Biochemist: What is the target, and what is the starting binder?

Structural biologist: The target is the gamma subunit of a bacterial sarcosine oxidase, possibly just one domain of it. The binder is a 122-residue nanobody.

Biochemist: So these are the two chains, numbered sequentially rather than by an antibody scheme.

Target: MTVDLREIALPRQVDLRVDPIAPAATRIGELLGTPLPVVPNTGSEAVLWLGPDEWLVFGASEDQLRTALGDTPGSVVDVSANRVVYELSGPDARDVLEQGCAIDLHPRAFGPGRCAQTMLARANVILHQVDAAPTYRLLVRPSFAGYLTSWLRDAMSAAG

Starting nanobody: QVQLVESGGGSVQPGESLRLSCQASGRDFSKFAFAWYRQAPGKQRELVARIFVVGLTFYGDSAWGRFTISRDNTRNTVYLQMTSLNVEDTAVYYCNGIRYSGGERGREYEYWGRGTQVTVSS

A model of the two together, with the target as the first chain:
């Protein structure tokens, strides 16, 4: 197999809003074991940048994040039901995505640690490249999951 | 200062299982993210699995569905349960620990074990 598609289960997805220079942002990074990314469109397996004061956080509970936020202005909202997560991995994974991705995936433009809110075919996705294998994560609304997985499997057949 | 010591490596036949352990010494085990990496002869070191402070896990492609990373904060130990081993899993397996301190300038501190050999052969 030169490309593989699998659904993965993440325990939690939480939308976090906080001023990135506030002490609370540092406390949240310590809770996660990795800093909140401040470079646009970057992330790790634990947290993705969605905007200047907004992140999608994985694993940490709403209560843990609210405690770390404290009295700092911001928000913590459990959005675990908003998106299902797929991993597409293998040497041909980029070729599969390029059949319908709205952004340039050439390694000079999109590499490990990059994330983007974009379109894949007709589905809005959050796209995150986790490593150089490459491994991509696709986060998609449940109502589009069937469409997206069907599209991906057709694209995987064409690639190989 | 933190020291990581791996154990549980050895020789097994294809299809068998093996459990690796990584004992961490030093303080603040629960504030570390941990990972297992491996390096086979003539190949670059690759990530096998990672477990974050809050218990979130990530698996490299070669480990998916066969390996499970876990941690026990009361025993200061990280585990890698490996099943359905094949000859391509033969490598030295390394424990890695990273702690982010957001204090003065947000520093990451990284530690490596010496590794444990896993050999899968008929």
């Amino acid at each position: 197999m030169t490309v593989d598609l699998r659904e993965i289960a993440l325990p939690r997805q939480v939308d976090l809003r906080v001023d990135p220079i506030a002490p609370a942002a540092t406390r949240i990074g310590e809770l996660l074991g990795t800093p909140l990314p401040v470079v646009p469109n970057t992330g790790s397996e634990a947290v993705l940048w969605l905007g200047p004061d907004e992140w999608l956080v994985f694993g940490a509970s709403e209560d843990q994040l609210r405690t770390a936020l404290g009295d700092t202005p911001g928000s913590v909202v459990d959005v675990s039901a908003n998106r299902v997560v797929y991993e597409l991995s293998g040497p041909d994974a980029r070729d599969v995505l390029e059949q319908g991705c709205a952004i340039d995936l050439h390694p000079r433009a999109f590499g490990p640690g990059r994330c983007a809110q974009t379109m894949l075919a007709r589905a809005n996705v959050i796209l995150h490249q986790v490593d150089a294998a490459p491994t991509y994560r696709l986060l998609v609304r449940p109502s589009f999951a069937g469409y997206l997985t069907s599209w991906l499997r057709d694209a995987m057949s064409a690639a190989g | 200062q933190v020291q990581l010591v791996e154990s549980g490596g050895g020789s097994v036949q294809p299809g068998e299982s093996l459990r690796l352990s990584c004992q961490a010494s030093g303080r603040d085990f629960s504030k570390f993210a941990f990972a297992w990496y491996r390096q086979a002869p003539g190949k670059q070191r690759e990530l096998v699995a990672r477990i974050f402070v809050v218990g979130l896990t990530f698996y490299g492609d070669s480990a998916w569905g066969r390996f499970t990373i876990s941690r026990d904060n009361t025993r200061n130990t990280v585990y890698l349960q490996m099943t359905s081993l094949n000859v391509e899993d033969t490598a030295v397996y390394y424990c890695n620990g990273i702690r982010y301190s957001g204090g003065e300038r947000g520093r990451e501190y990284e530690y490596w074990g010496r590794g444990t050999q896993v050999t899968v052969s008929s």

Where is the site?

Structural biologist: It takes in a target helix carrying Gly29 to Leu32, the following loop from Gly33 to Pro35, and other loops bearing Pro11, Glu45 and Ala46. Strands contribute Arg6, Phe58, Val130 and Arg137, among others. All the structures are computed, and every effect on binding comes from a calculated assessment of the interface, not from an experiment. Each variant is built on the baseline, the best design so far, and compared with it.

Biochemist: What does Leu56Ile do in the nanobody's CDR2?

Structural biologist: It gives a poorer predicted binder, so leucine stays. Leu56 nestles against the target's Pro11, Ala46 and Phe58, whereas the isoleucine variant cannot be placed reliably on the target. The two side chains are equally large and similarly hydrophobic, which suggests that shape matters: isoleucine branches closer to the backbone and may fit this patch less well.

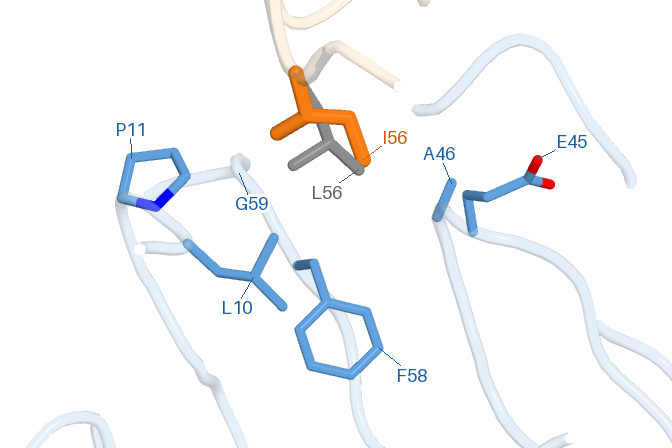
Leu56Ile near target Pro11, Ala46 and Phe58, with the old side chain in gray, the new one in orange and target residues in blue. These views use one predicted model apiece and draw its polar contacts as dashes; the text follows the consensus of the predictions, so the two can differ.

Biochemist: And Phe52Tyr, in the same loop?

Structural biologist: Predicted affinity increases, and this becomes the baseline. Phe52 rests against the target's Glu45 and Ala46. Tyrosine keeps those contacts and adds a hydrogen bond to Glu45. A hydroxyl is a good partner for a carboxylate, so the likely benefit is a polar interaction gained without giving up the ring.

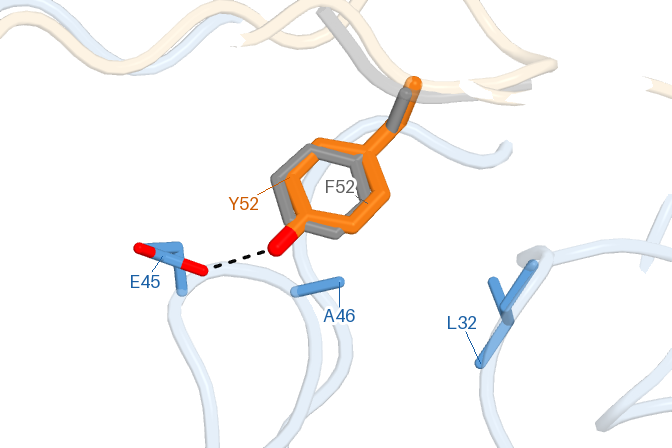
Phe52Tyr beside target Leu32, Glu45 and Ala46.

Biochemist: What about Arg50Ser+Ser101Phe, in CDR2 and CDR3?

Structural biologist: The modelled interaction gets much weaker, and neither mutation is kept. In the baseline, Arg50 forms a salt bridge with target Glu45, while Ser101 only grazes target Glu30. The variant has no dependable bound structure. Serine lacks the charge and reach for that salt bridge, but the bulky phenylalanine could also interfere, and this pair cannot separate the two effects.

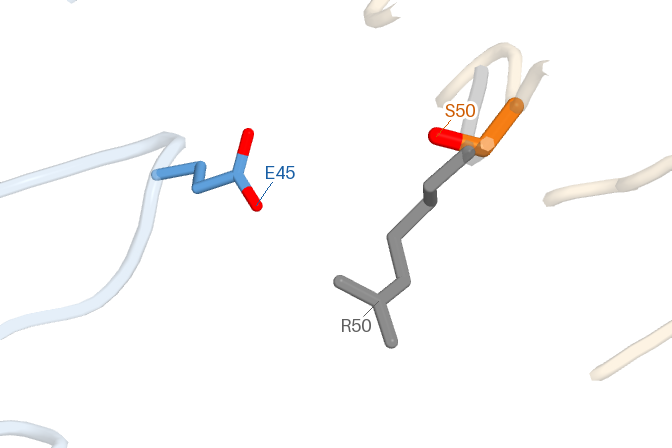
Arg50Ser shown with target Glu45.

Biochemist: How does Ala33Val, in CDR1, fare?

Structural biologist: It comes out far ahead in the prediction and joins Tyr52 in the baseline. The nanobody's Ala33 makes no consistent contact, but valine reaches the target's Gly33, just past the helix. Glycine has no side chain, so a small hydrophobic group can settle close to its backbone. The nanobody's Leu56 also picks up a contact with target Gly59. My inference is that valine fills a gap and helps seat the neighboring loop.

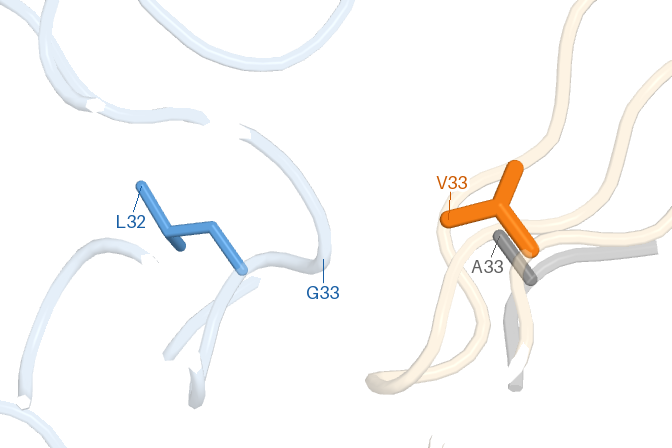
Nanobody Ala33Val next to target Leu32 and Gly33.

Biochemist: What happens with Phe58Ala in the nanobody's CDR2?

Structural biologist: That variant underperforms in silico and is dropped. The nanobody's Phe58 lies against target Glu45, Val130 and Arg137, and alanine retains only the Glu45 contact. A broad ring can cover both a hydrophobic valine and the aliphatic portions of charged side chains. A methyl group is presumably too short to do that.

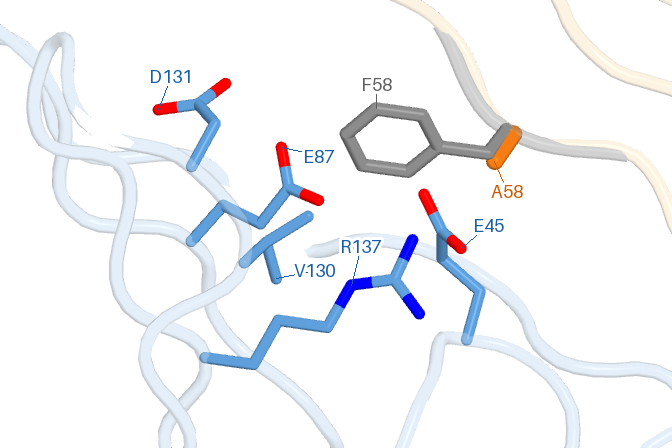
Nanobody Phe58Ala with target Glu45, Val130 and Arg137.

Biochemist: And Gly102Asn, in CDR3?

Structural biologist: Predicted affinity is essentially unchanged, so the baseline keeps glycine. Gly102 makes a backbone hydrogen bond to target Glu30. Asparagine preserves it and also leans against that glutamate. Since the bond uses the main chain, it can survive a change of side chain, and the extra contact apparently adds little.

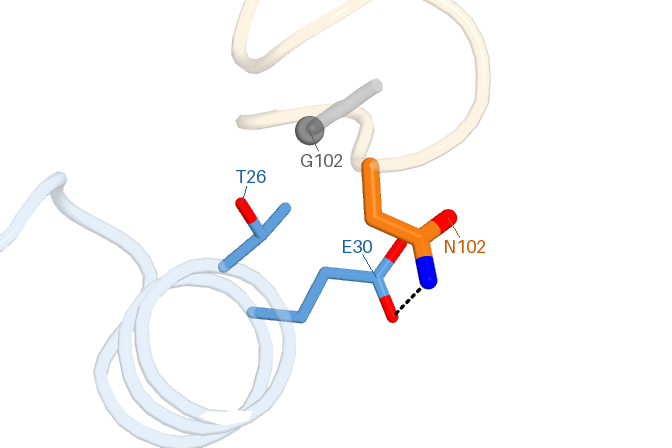
Gly102Asn near target Thr26 and Glu30.

Biochemist: What does Leu56His do?

Structural biologist: It makes a far poorer predicted binder and is discarded. Leu56 now touches target Pro11, Ala46, Phe58 and Gly59, but with histidine the model finds no trustworthy binding arrangement. A flat, polar ring probably suits this nonpolar patch badly. Taken with the isoleucine result, that suggests the patch favors both leucine's hydrophobicity and its shape.

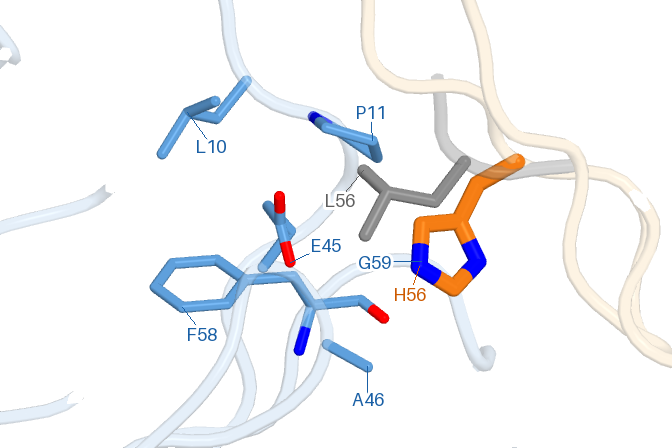
Leu56His among target Pro11, Ala46, Phe58 and Gly59.

Biochemist: How about Tyr100Asp, in CDR3?

Structural biologist: Predicted affinity decreases sharply, and tyrosine stays. Tyr100 spreads across the end of the target helix and the following loop, touching Gly29, Glu30, Gly33, Thr34 and Pro35. Rings lie well against proline and the exposed backbone of glycines. The aspartate variant's position on the target is uncertain, but it plausibly suffers from losing that broad surface and bringing a negative charge near Glu30.

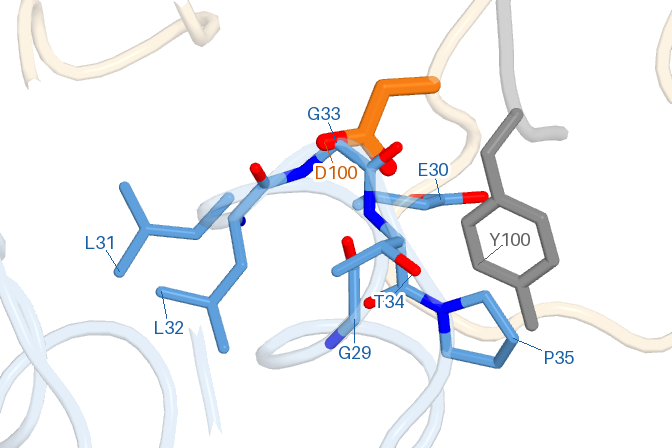
Tyr100Asp, overlaid on the baseline's pose, with the target stretch from Gly29 to Pro35.

Biochemist: And Tyr100Glu?

Structural biologist: It comes out far behind in the prediction too, and is set aside. Again no convincing complex emerges to replace tyrosine's contacts with that helix and loop. Glutamate is longer than aspartate, but it is still acidic and has no ring. Because both mutations change shape and charge together, I cannot say which matters more.

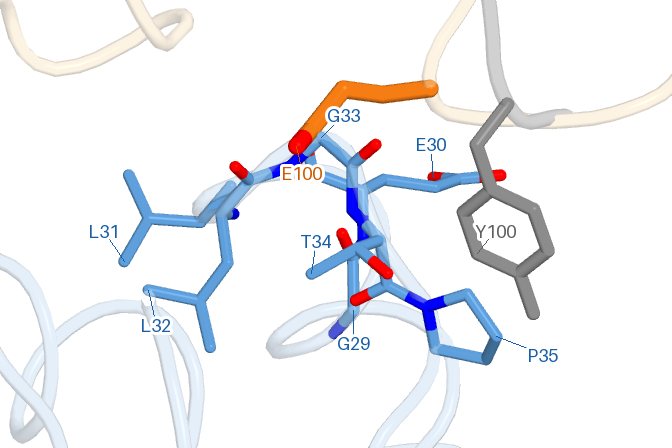
Tyr100Glu, superimposed on the baseline's pose, beside target residues Gly29 to Pro35.

Biochemist: What about Gly106Pro, further along CDR3?

Structural biologist: The modelled interaction stays about as strong, and the baseline stands. Neither residue has a lasting contact with the target. Proline restricts a backbone far more than glycine does, but any stiffening here brings no evident benefit or cost.

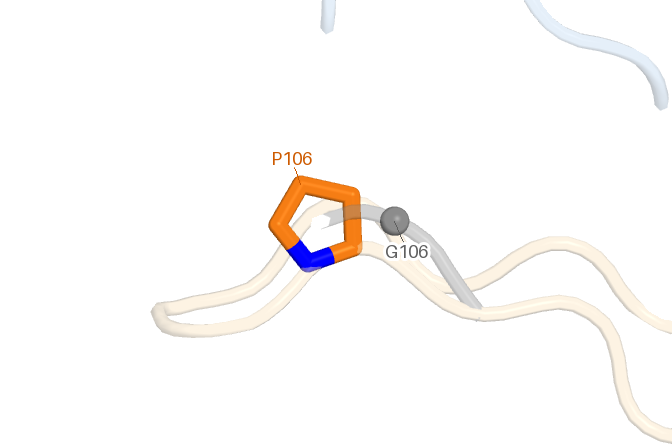
Gly106Pro, with no target residue near enough to be drawn.

Biochemist: And Arg99Tyr, in that same loop?

Structural biologist: It performs about the same in silico, so arginine remains. Although position 99 adjoins Tyr100, neither arginine nor tyrosine there consistently engages the target. That probably explains why exchanging a positive charge for a ring matters so little.

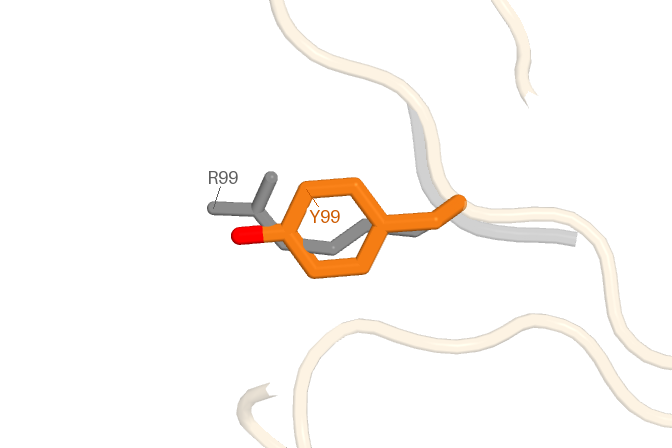
Arg99Tyr, with no target residue within drawing range.

Biochemist: What comes of Val53Pro+Ser101His, in CDR2 and CDR3?

Structural biologist: The pair gives a better predicted binder, and both mutations enter the baseline. Val53 touches target Leu32, and proline keeps that contact while also reaching target Gly33. Its compact nonpolar ring may fit the end of the helix well, and may steady CDR2. His101 only brushes target Glu30, as serine does. The contacts make proline the more tempting explanation, but neither mutation is assessed alone, so the gain belongs to the pair.

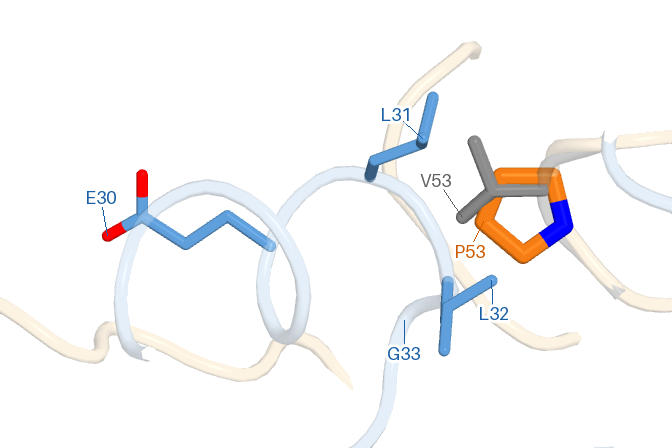
Val53Pro beside target Leu31, Leu32 and Gly33.

Biochemist: How does the nanobody fare with Phe58Tyr+Glu108Thr?

Structural biologist: It comes out roughly level in the prediction, and neither mutation is adopted. Tyr58 meets target Glu45, Val130 and Arg137, just as phenylalanine does. In CDR3, Glu108 skims target Thr34 and Pro35, and threonine loses that marginal contact. The nanobody's Arg50 also stops packing against Glu45. Either these changes are minor or they offset one another.

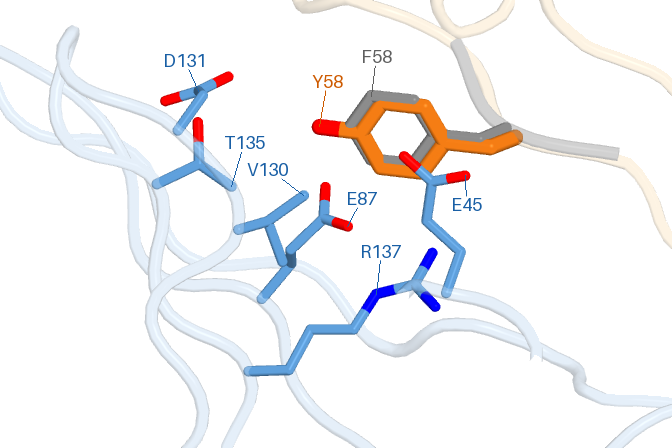
Nanobody Phe58Tyr, from the variant with Glu108Thr, near target Glu45, Val130 and Arg137.

Biochemist: And Phe58Tyr+His101Val?

Structural biologist: Predicted affinity hardly moves, so the baseline holds. The ring at nanobody position 58 keeps the same partners, and Val101 has only the glancing contact with target Glu30 that histidine has. This suggests that position 101 does not specifically need histidine, though the accompanying mutation leaves some doubt.

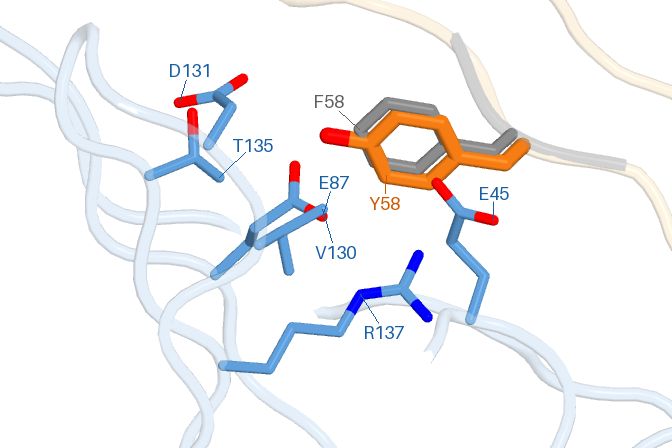
Nanobody Phe58Tyr, from the variant with His101Val, alongside target Glu45, Val130 and Arg137.

Biochemist: What does Phe58Tyr do by itself?

Structural biologist: It is a comparable predicted binder, and phenylalanine stays. Tyrosine again covers target Glu45, Val130 and Arg137. The nanobody's framework residue Asp61 comes near the like-charged target Glu87, without an evident net penalty. Unlike at position 52, the hydroxyl gains no hydrogen bond. Given the alanine result, the ring seems to be what counts. This also suggests that Glu108Thr and His101Val are each close to neutral.

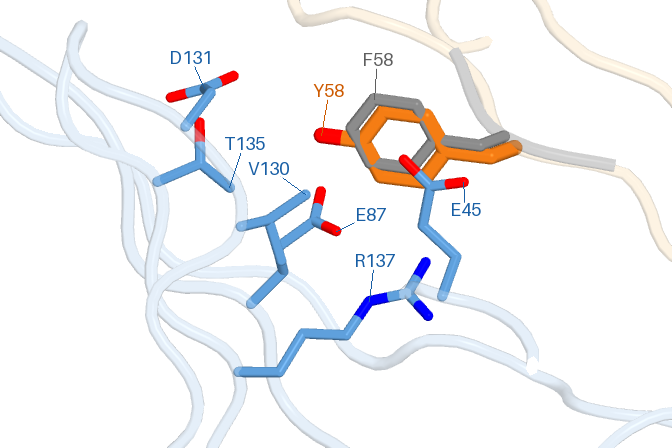
Nanobody Phe58Tyr alone, with target Glu45, Glu87, Val130 and Arg137.

Biochemist: Which design is best overall?

Structural biologist: The one carrying Ala33Val+Phe52Tyr+Val53Pro+Ser101His. It far outperforms the starting nanobody in silico, and its interface is predicted with confidence, although real binding remains unknown.

Final nanobody: QVQLVESGGGSVQPGESLRLSCQASGRDFSKFVFAWYRQAPGKQRELVARIYPVGLTFYGDSAWGRFTISRDNTRNTVYLQMTSLNVEDTAVYYCNGIRYHGGERGREYEYWGRGTQVTVSS

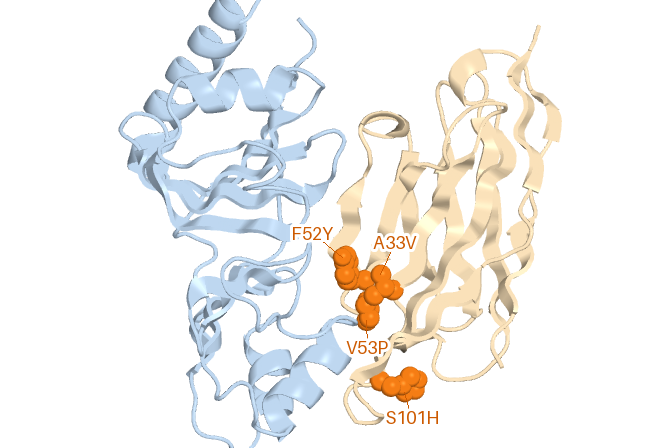
The whole final complex, with the target in pale blue, the nanobody in pale orange and side chains that differ from the start as orange spheres.

Biochemist: So what does this target want from a binder?

Structural biologist: The predictions favor close nonpolar coverage of the target's helix end and the loop after it. That means a small hydrophobic side chain, valine, at nanobody position 33 and a broad tyrosine ring at 100. Pro53 also fits there, though its support comes only from the pairing with His101.

Around target Glu45, they favor Tyr52 for packing and hydrogen bonding, and an aromatic ring at nanobody position 58, either phenylalanine or tyrosine, extending to target Val130 and Arg137. The neighboring nonpolar patch prefers leucine at nanobody position 56. Arg50's salt bridge to target Glu45 looks worth preserving, though it is never changed alone.

The modelled interface also uses nanobody Val54 against target Leu31, Gly59 and Ala60, and framework Asp61 and Trp64 around target Arg6, none of them varied here. Position 102 contributes through its backbone, while the substitutions at 99, 106 and 108 make little predicted difference.

The changes to avoid, by these predictions, are acidic residues at nanobody position 100, isoleucine or histidine at 56, trimming the ring at 58 to alanine, and the combination Arg50Ser+Ser101Phe.